# A nanobody against a Nonomuraea peptidase inhibitor

Our target is a family I36 peptidase inhibitor from Nonomuraea: MMRTFLVTASALTLLLGLAPAAQAANPPFCKGVKPCFLGGDVGVTWVNAAASSSAQGRKVAARLLRNAKAVHRKYGAPEWIDINVLKKGACWRKYGGITRKPSRACLYEHVERKLS

Our starting binder is this nanobody: EVQLLESGGGEVQPGGSLRLSCAASGFAVGDYYMSWYRQAPGKQREWVSVILWSGRTAYAESVKGRFTISRDNAKNTLYLQMSSLRAEDTAVYYCAKKDWDGGRPSNYWGQGTLVTVKP

The two are predicted to dock like this:
């Protein structure tokens, strides 16, 4: 959970202002993919993953898209999935754990899909 | 320094329209997800809309078809066009920068702008 925080710091404040899907079970967006980072907002799930080659990148993106479609079939959310498959190493260290537009040079794949 | 400055709020009759603005500085709005949230008196802050850095958009069901999020990258400004306003849209509206910075989650908020839809 990437986070909004209220005045009083308690475990229960972690979920305030989050989408219903984020408050349920952790959906398996990252099934079979490592490393995998999730971010986003209520209407969009952002997924960063890494690969060692363009060919592996296509396979990773295809797996992530299949996972996202399965989650959407089950929960009706999210409306958008935004998949970024980064080059391993420096690119992953720079962009893997953040929700900032990666440089073109760091991406093997970028898949933006409306699931609804 | 990241700054977000909402404006454009005011009083409006039911069925009316308003356009909210969020002037941003310290970052490029086009590089991040940008969102609008709102908080009605006595309620928790709720998500309204998001714009992806590609320009794709998503909306809360309660505002679909009535509100439009947009941005102007040259002016570094986010907008929310609200139309067909209802009493339940009365709230303080906040723009938000959605980010993880250096592996830490970060959400930057503006001060908010008040929208009052008269009964």
């Amino acid at each position: 959970m990437m986070r909004t925080f209220l005045v009083t710091a308690s475990a229960l404040t972690l979920l305030l202002g989050l989408a219903p899907a984020a408050q349920a079970a952790n959906p398996p967006f990252c099934k079979g993919v490592k490393p995998c980072f999730l971010g986003g907002d209520v209407g969009v799930t952002w997924v960063n993953a890494a690969a060692s080659s363009s060919a592996q990148g296509r396979k990773v993106a295809a797996r992530l898209l299949r996972n996202a479609k399965a989650v959407h079939r089950k929960y009706g959310a999210p409306e958008w999935i935004d998949i970024n498959v980064l080059k391993k190493g420096a690119c992953w260290r720079k962009y893997g754990g953040i929700t900032r537009k990666p440089s073109r040079a760091c991406l093997y794949e970028h898949v933006e899909r409306k699931l609804s | 320094e990241v700054q977000l400055l909402e404006s454009g709020g005011g009083e409006v009759q039911p069925g009316g329209s308003l356009r909210l603005s969020c002037a941003a500085s310290g970052f490029a709005v086009g590089d991040y997800y940008m969102s609008w949230y709102r908080q009605a008196p006595g309620k928790q802050r709720e998500w309204v809309s998001v714009i992806l850095w590609s320009g794709r958009t998503a909306y809360a069901e309660s505002v679909k078809g009535r509100f439009t999020i947009s941005r102007d990258n040259a002016k570094n400004t986010l907008y929310l066009q609200m139309s067909s306003l209802r009493a339940e849209d009365t709230a303080v509206y906040y723009c938000a920068k959605k980010d993880w910075d250096g592996g830490r989650p970060s959400n930057y908020w503006g001060q908010g702008t008040l929208v009052t839809v008269k009964p």

Let's look at the site. Much of it lies on the target's strands, where the acids D41, D82 and E112 sit among the hydrophobic F37, V44, W46 and W80. A target loop running from G97 to P102 adds the basic R100 and K101. The nanobody meets this surface with its three binding loops, CDR1 to CDR3, and part of its framework. Numbering is sequential along each chain and follows no antibody scheme.

We compare each mutant with the incumbent, the best design so far. Every structure here, and every gain, loss or tie, is a computational estimate rather than a measurement.

## CDR1 and CDR2 facing the target's R100 and E112

We begin in CDR1 with Y32->E, where the tyrosine rests against the target's R100. The predicted effect on binding is strongly unfavorable. No reliable binding pose emerges, so we have no new contacts to inspect. You might expect an acid to suit a neighboring arginine, but the ring's broad surface may matter more than charge.

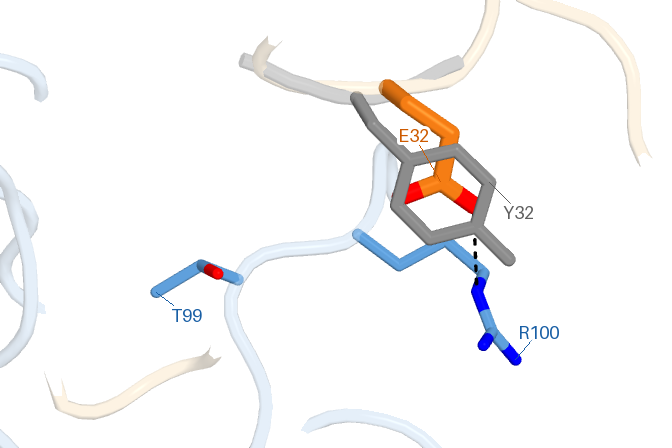
Y32->E, with the old side chain in gray, the new one in orange, and the target's T99 and R100 in blue. Each close-up shows one of several predicted models, with close polar atoms joined by dashes; the text counts only contacts that most of the models share.

In CDR2, S54->D replaces a serine that hydrogen bonds to the target's E112. Computed binding strength seems far lower than for the incumbent. Again the complex cannot be placed with confidence. A likely reason is that aspartate takes away a hydrogen bond donor and sets one negative charge beside another.

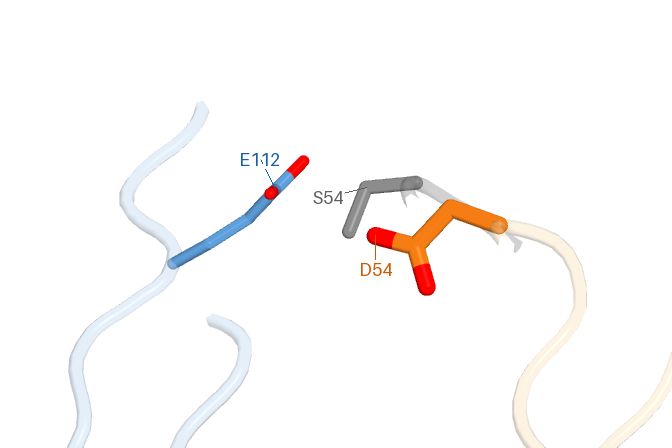
S54->D beside the target's E112.

Nearby, R56->I changes an arginine that lies against the target's W80 and E112 and forms a salt bridge with the latter. Following this mutation, the modelled complex shows impaired binding. Isoleucine still touches both residues, but the bridge is gone. Elsewhere, the binder's W47 gains a hydrogen bond to target D41, while its Y33 and V50 lose touch with target V44. E112 probably wants a polar partner here.

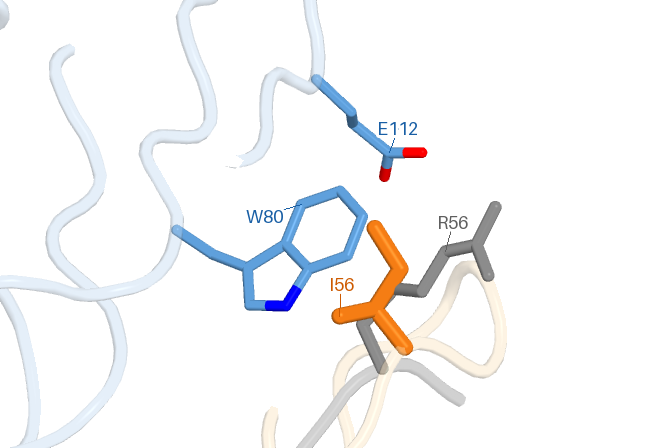
R56->I with the target's W80 and E112.

R56->W puts an aromatic ring in place of that same arginine, beside target W80 and E112. By prediction, this is likely a major setback. There is no dependable pose, but tryptophan may be too bulky and rigid to fit while also satisfying the glutamate.

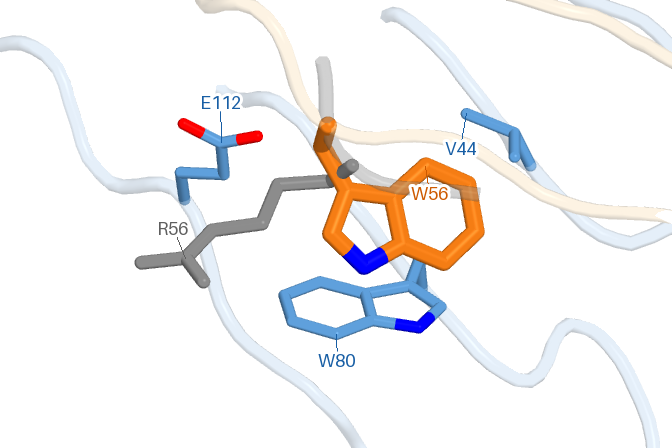
R56->W among the target's V44, W80 and E112.

## CDR3 facing the target's T99 and D41

Now take W100->N. This binder tryptophan touches the target's M2, F37 and T99, and its backbone hydrogen bonds to T99. The computed call is neutral, so we keep the incumbent. Asparagine still reaches F37 and T99, though the M2 contact and the hydrogen bond disappear. The contacts don't explain why that costs so little.

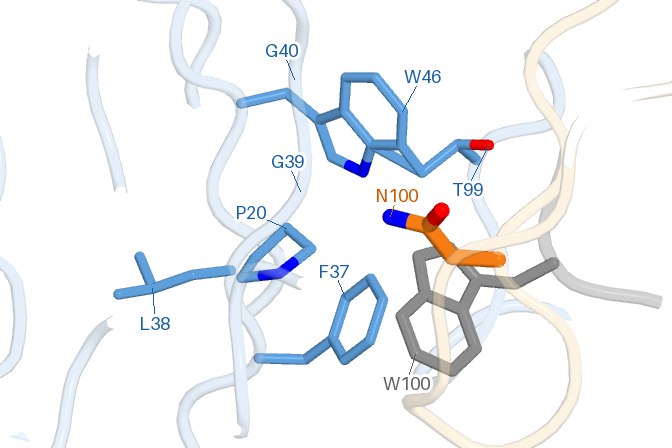
W100->N with target residues including F37, G40, W46 and T99.

K98->N shortens a binder lysine that sits against the target's D41. Predicted binding seems much weaker than the incumbent's, and no trustworthy pose is found. Presumably a long, positive side chain complements that aspartate in a way a short, neutral amide cannot.

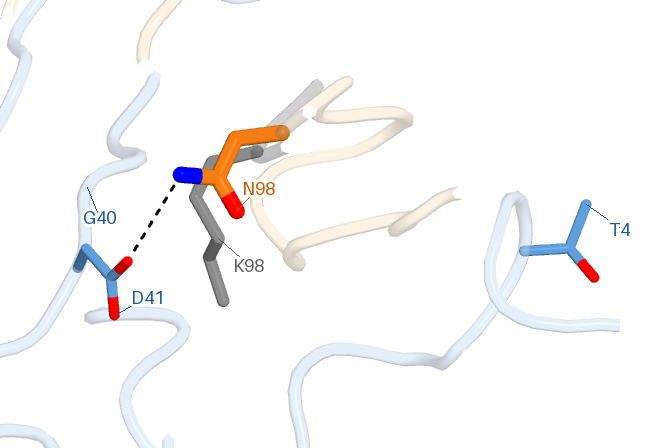
K98->N near the target's T4, G40 and D41.

## The target's loop and neighboring strands

Back in CDR1, Y32->F removes the hydroxyl from the ring that leans on target R100. The modelled complex shows essentially unchanged binding, and tyrosine stays. Phenylalanine touches the target's R100 and T99, and the binder's D99 picks up a hydrogen bond to T99. Taken with the glutamate mutant, this suggests that the ring matters and its hydroxyl is optional.

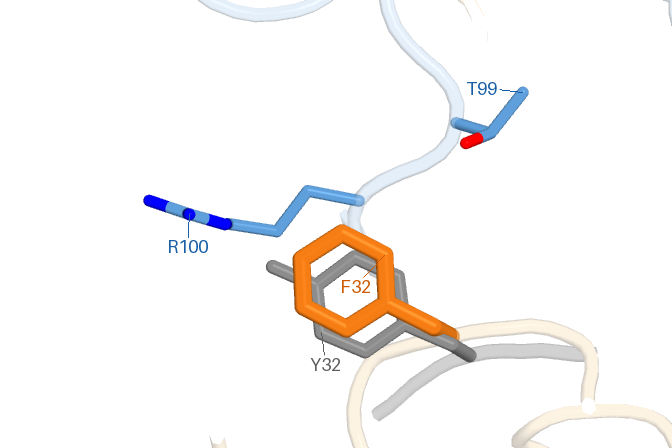
Y32->F beside the target's T99 and R100.

L52->E alters a CDR2 leucine in contact with the target's V44 and E112. It is likely a severe setback for predicted binding. With no credible pose, we can only infer that a carboxylate is poorly suited to a spot between a hydrophobic valine and another acid.

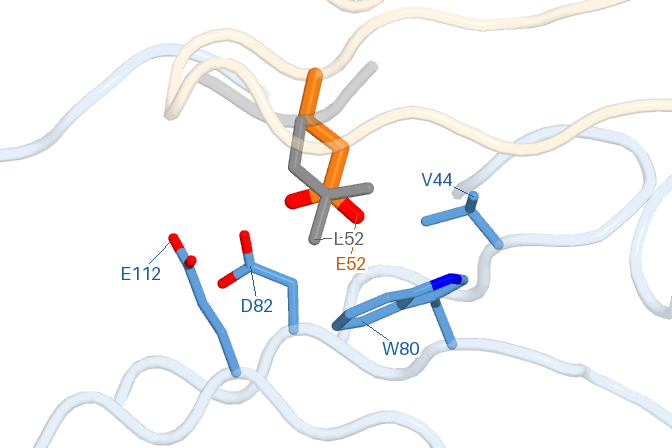
L52->E among the target's V44, W80, D82 and E112.

In CDR3, D101->S replaces an aspartate that only grazes the target's I98. The computed verdict is favorable, and this mutant becomes the incumbent. Serine just brushes the target's G97 and I98, so direct contacts hardly explain the gain. Shedding a negative charge may help against a site with several acids.

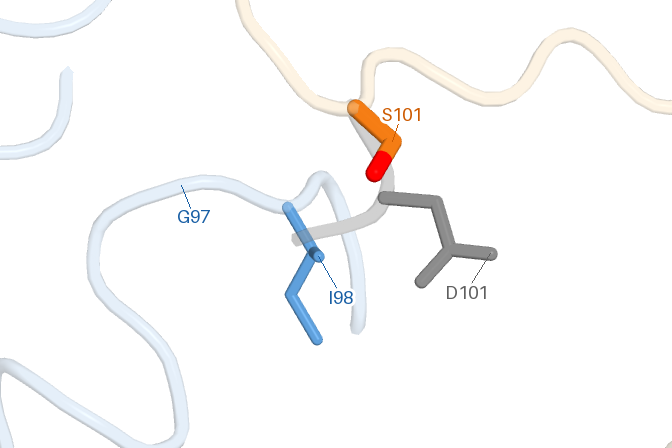
D101->S near the target's G97 and I98.

## Around the target's acids D41, D82 and E112

Carrying that serine forward, we try R56->T. In this incumbent, the arginine touches target W80 and forms its salt bridge with E112. Predicted binding seems stronger than before, so the threonine is kept too. It holds the W80 contact and hydrogen bonds to E112. The binder's W47 gains a hydrogen bond to target D41, although its T57 loses a backbone bond to target W80 and its V50 leaves target V44. Apparently a compact polar residue can serve the glutamate without a salt bridge.

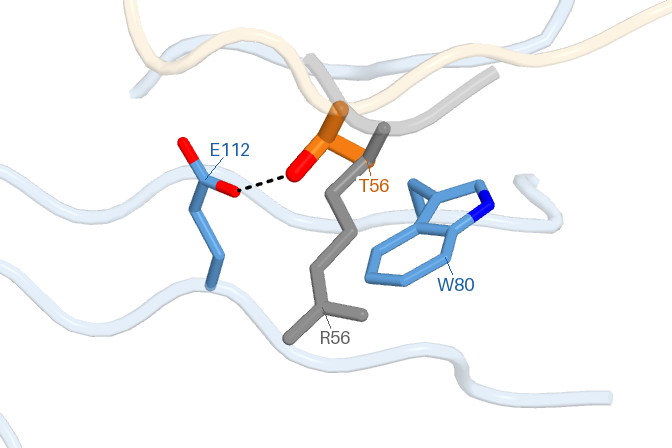
R56->T with the target's W80 and E112.

Y33->E takes us to a CDR1 tyrosine that nestles against the target's G40, V44, W46 and D82 and hydrogen bonds to D82. After this mutation, the complex shows greatly impaired binding in the prediction, with no reliable pose. Glutamate probably fails twice over, giving up the ring's packing and confronting D82 with a like charge.

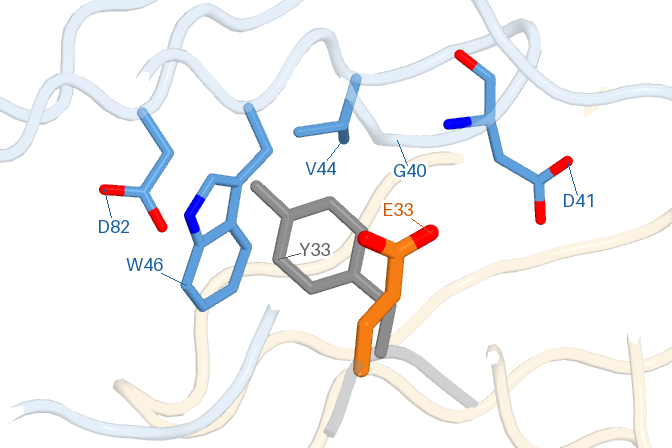
Y33->E among the target's G40, D41, V44, W46 and D82.

K98->H revisits the CDR3 lysine, which now both touches target D41 and forms a salt bridge with it. This is predicted to be a large setback. Histidine still touches D41 and hydrogen bonds to it, but the salt bridge is lost and the nanobody shifts. Binder P105 meets target A11, while binder W100 loses its backbone-to-backbone bond with target T99. Like asparagine, a mostly neutral histidine seems to lack the charge and reach this position needs.

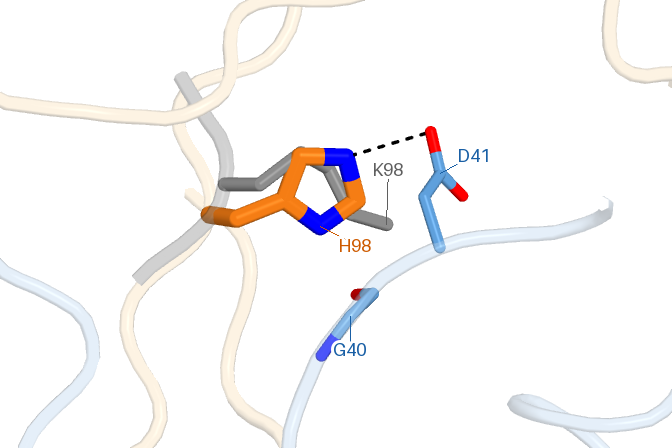
K98->H beside the target's G40 and D41.

T56->I swaps the binder threonine, which touches target W80 and hydrogen bonds to E112, for another branched residue. The computed call is strongly unfavorable. Isoleucine contacts both but cannot make that bond. The pose moves, and the backbone pairing of binder W100 with target T99 breaks. Isoleucine has now lost to both arginine and threonine, which strengthens the case for a polar partner for E112.

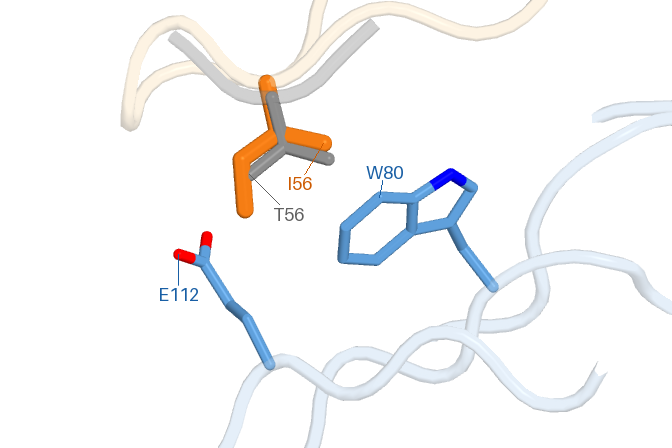
T56->I with the target's W80 and E112.

W53->R replaces a CDR2 tryptophan lying against the target's W46, K101, P102 and H110. Modelled binding strength seems far below the incumbent's. Yet arginine finds plenty to do on the target: it forms a salt bridge with D82, hydrogen bonds to N84 and the backbone of T99 and R100, and touches K101. The pose shifts, however, and the binder's Y33, V50 and W100 lose contacts around target G40 and D41. New polar bonds, which must compete with water, apparently don't repay the lost aromatic packing.

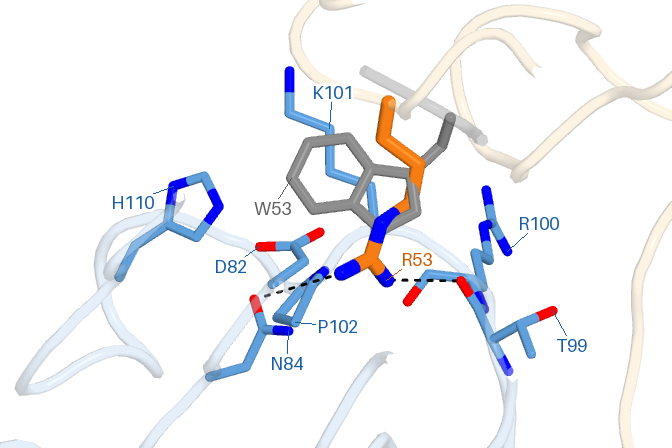
W53->R among the target's D82, N84, T99, R100, K101, P102 and H110.

S54->G strips away the binder side chain that hydrogen bonds to target E112. The resulting complex shows weaker predicted binding. The nanobody shifts, the backbones of its G54 and T56 bond to E112, and its Y32 loses a contact with target T99. Since aspartate also fares poorly here, serine's small, neutral hydroxyl seems the better match, and glycine may also loosen the loop.

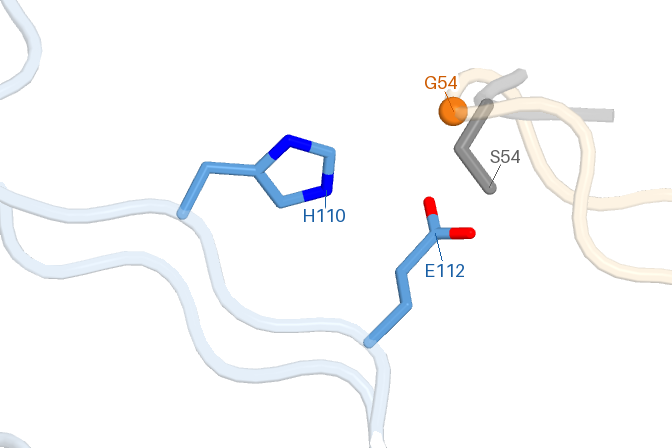
S54->G near the target's H110 and E112.

## Along the target's loop from I98 to K101

D31->L changes a CDR1 aspartate that forms a salt bridge with target R100 and touches K101, pairing with it backbone to backbone. In the prediction, this is likely a setback. Leucine touches both residues and keeps the backbone bond, but loses the bridge. The binder also gives up its Y32 contact with target T99 and its W47 bond to target D41. Here an acid probably earns its place by meeting an opposite charge.

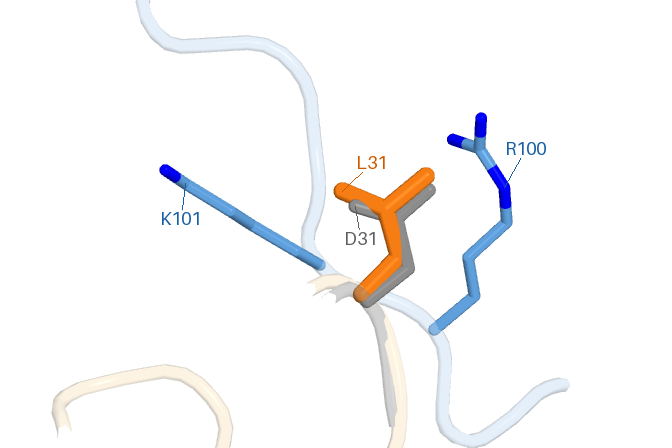
D31->L beside the target's R100 and K101.

In CDR3, D99->Y replaces an aspartate that makes only glancing contact with target T99. The computed effect on binding is favorable, and we have a new incumbent. Tyrosine lies against the target's I98 and T99, while binder Y32 loses its T99 contact. The ring plausibly covers loop surface that aspartate leaves unused, though removing the charge may also contribute.

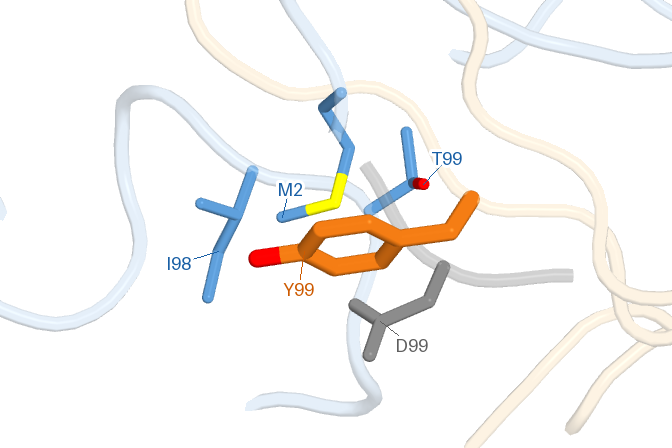
D99->Y with the target's M2, I98 and T99.

## The interface as a whole

The best design carries R56->T + D99->Y + D101->S. It is predicted to bind far better than the starting nanobody, and its interface is modelled with confidence.

Here is its sequence: EVQLLESGGGEVQPGGSLRLSCAASGFAVGDYYMSWYRQAPGKQREWVSVILWSGTTAYAESVKGRFTISRDNAKNTLYLQMSSLRAEDTAVYYCAKKYWSGGRPSNYWGQGTLVTVKP

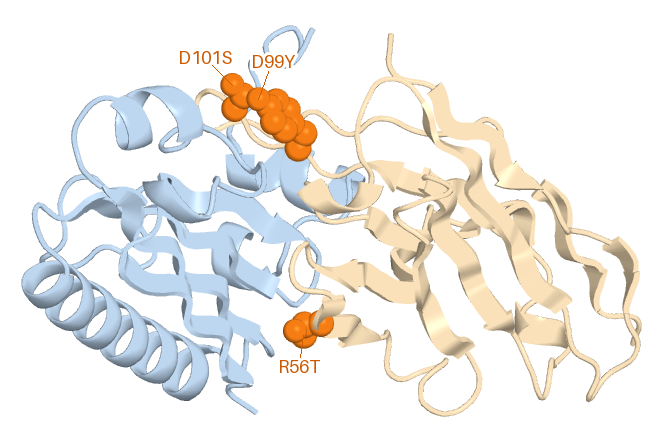
The whole final complex, with the target in pale blue, the binder in pale orange, and the side chains changed by R56->T + D99->Y + D101->S as orange spheres.

So what does this target want? The predictions favor aromatic side chains at binder positions 33 and 53, both against target W46, and a hydrophobic residue at 52 against target V44. They also favor a partner for each of the target's strand acids: the hydroxyl of binder Y33 for D82, lysine at 98 for D41, and small hydroxyl-bearing residues at 54 and 56 for E112. The binder's S35, Y37 and W47 also hydrogen bond to D41, though no mutant tests them.

Along the target's loop, the predictions favor aspartate at binder position 31 and an aromatic ring at 32, both facing target R100, with tyrosine at 99 and serine at 101. Binder position 100, for all its contacts, tolerates asparagine in the starting design.

They argue against acids at binder positions 32, 33, 52 and 54, leucine at 31, arginine at 53, glycine at 54, isoleucine or tryptophan at 56, and shorter, neutral substitutes for the lysine at 98.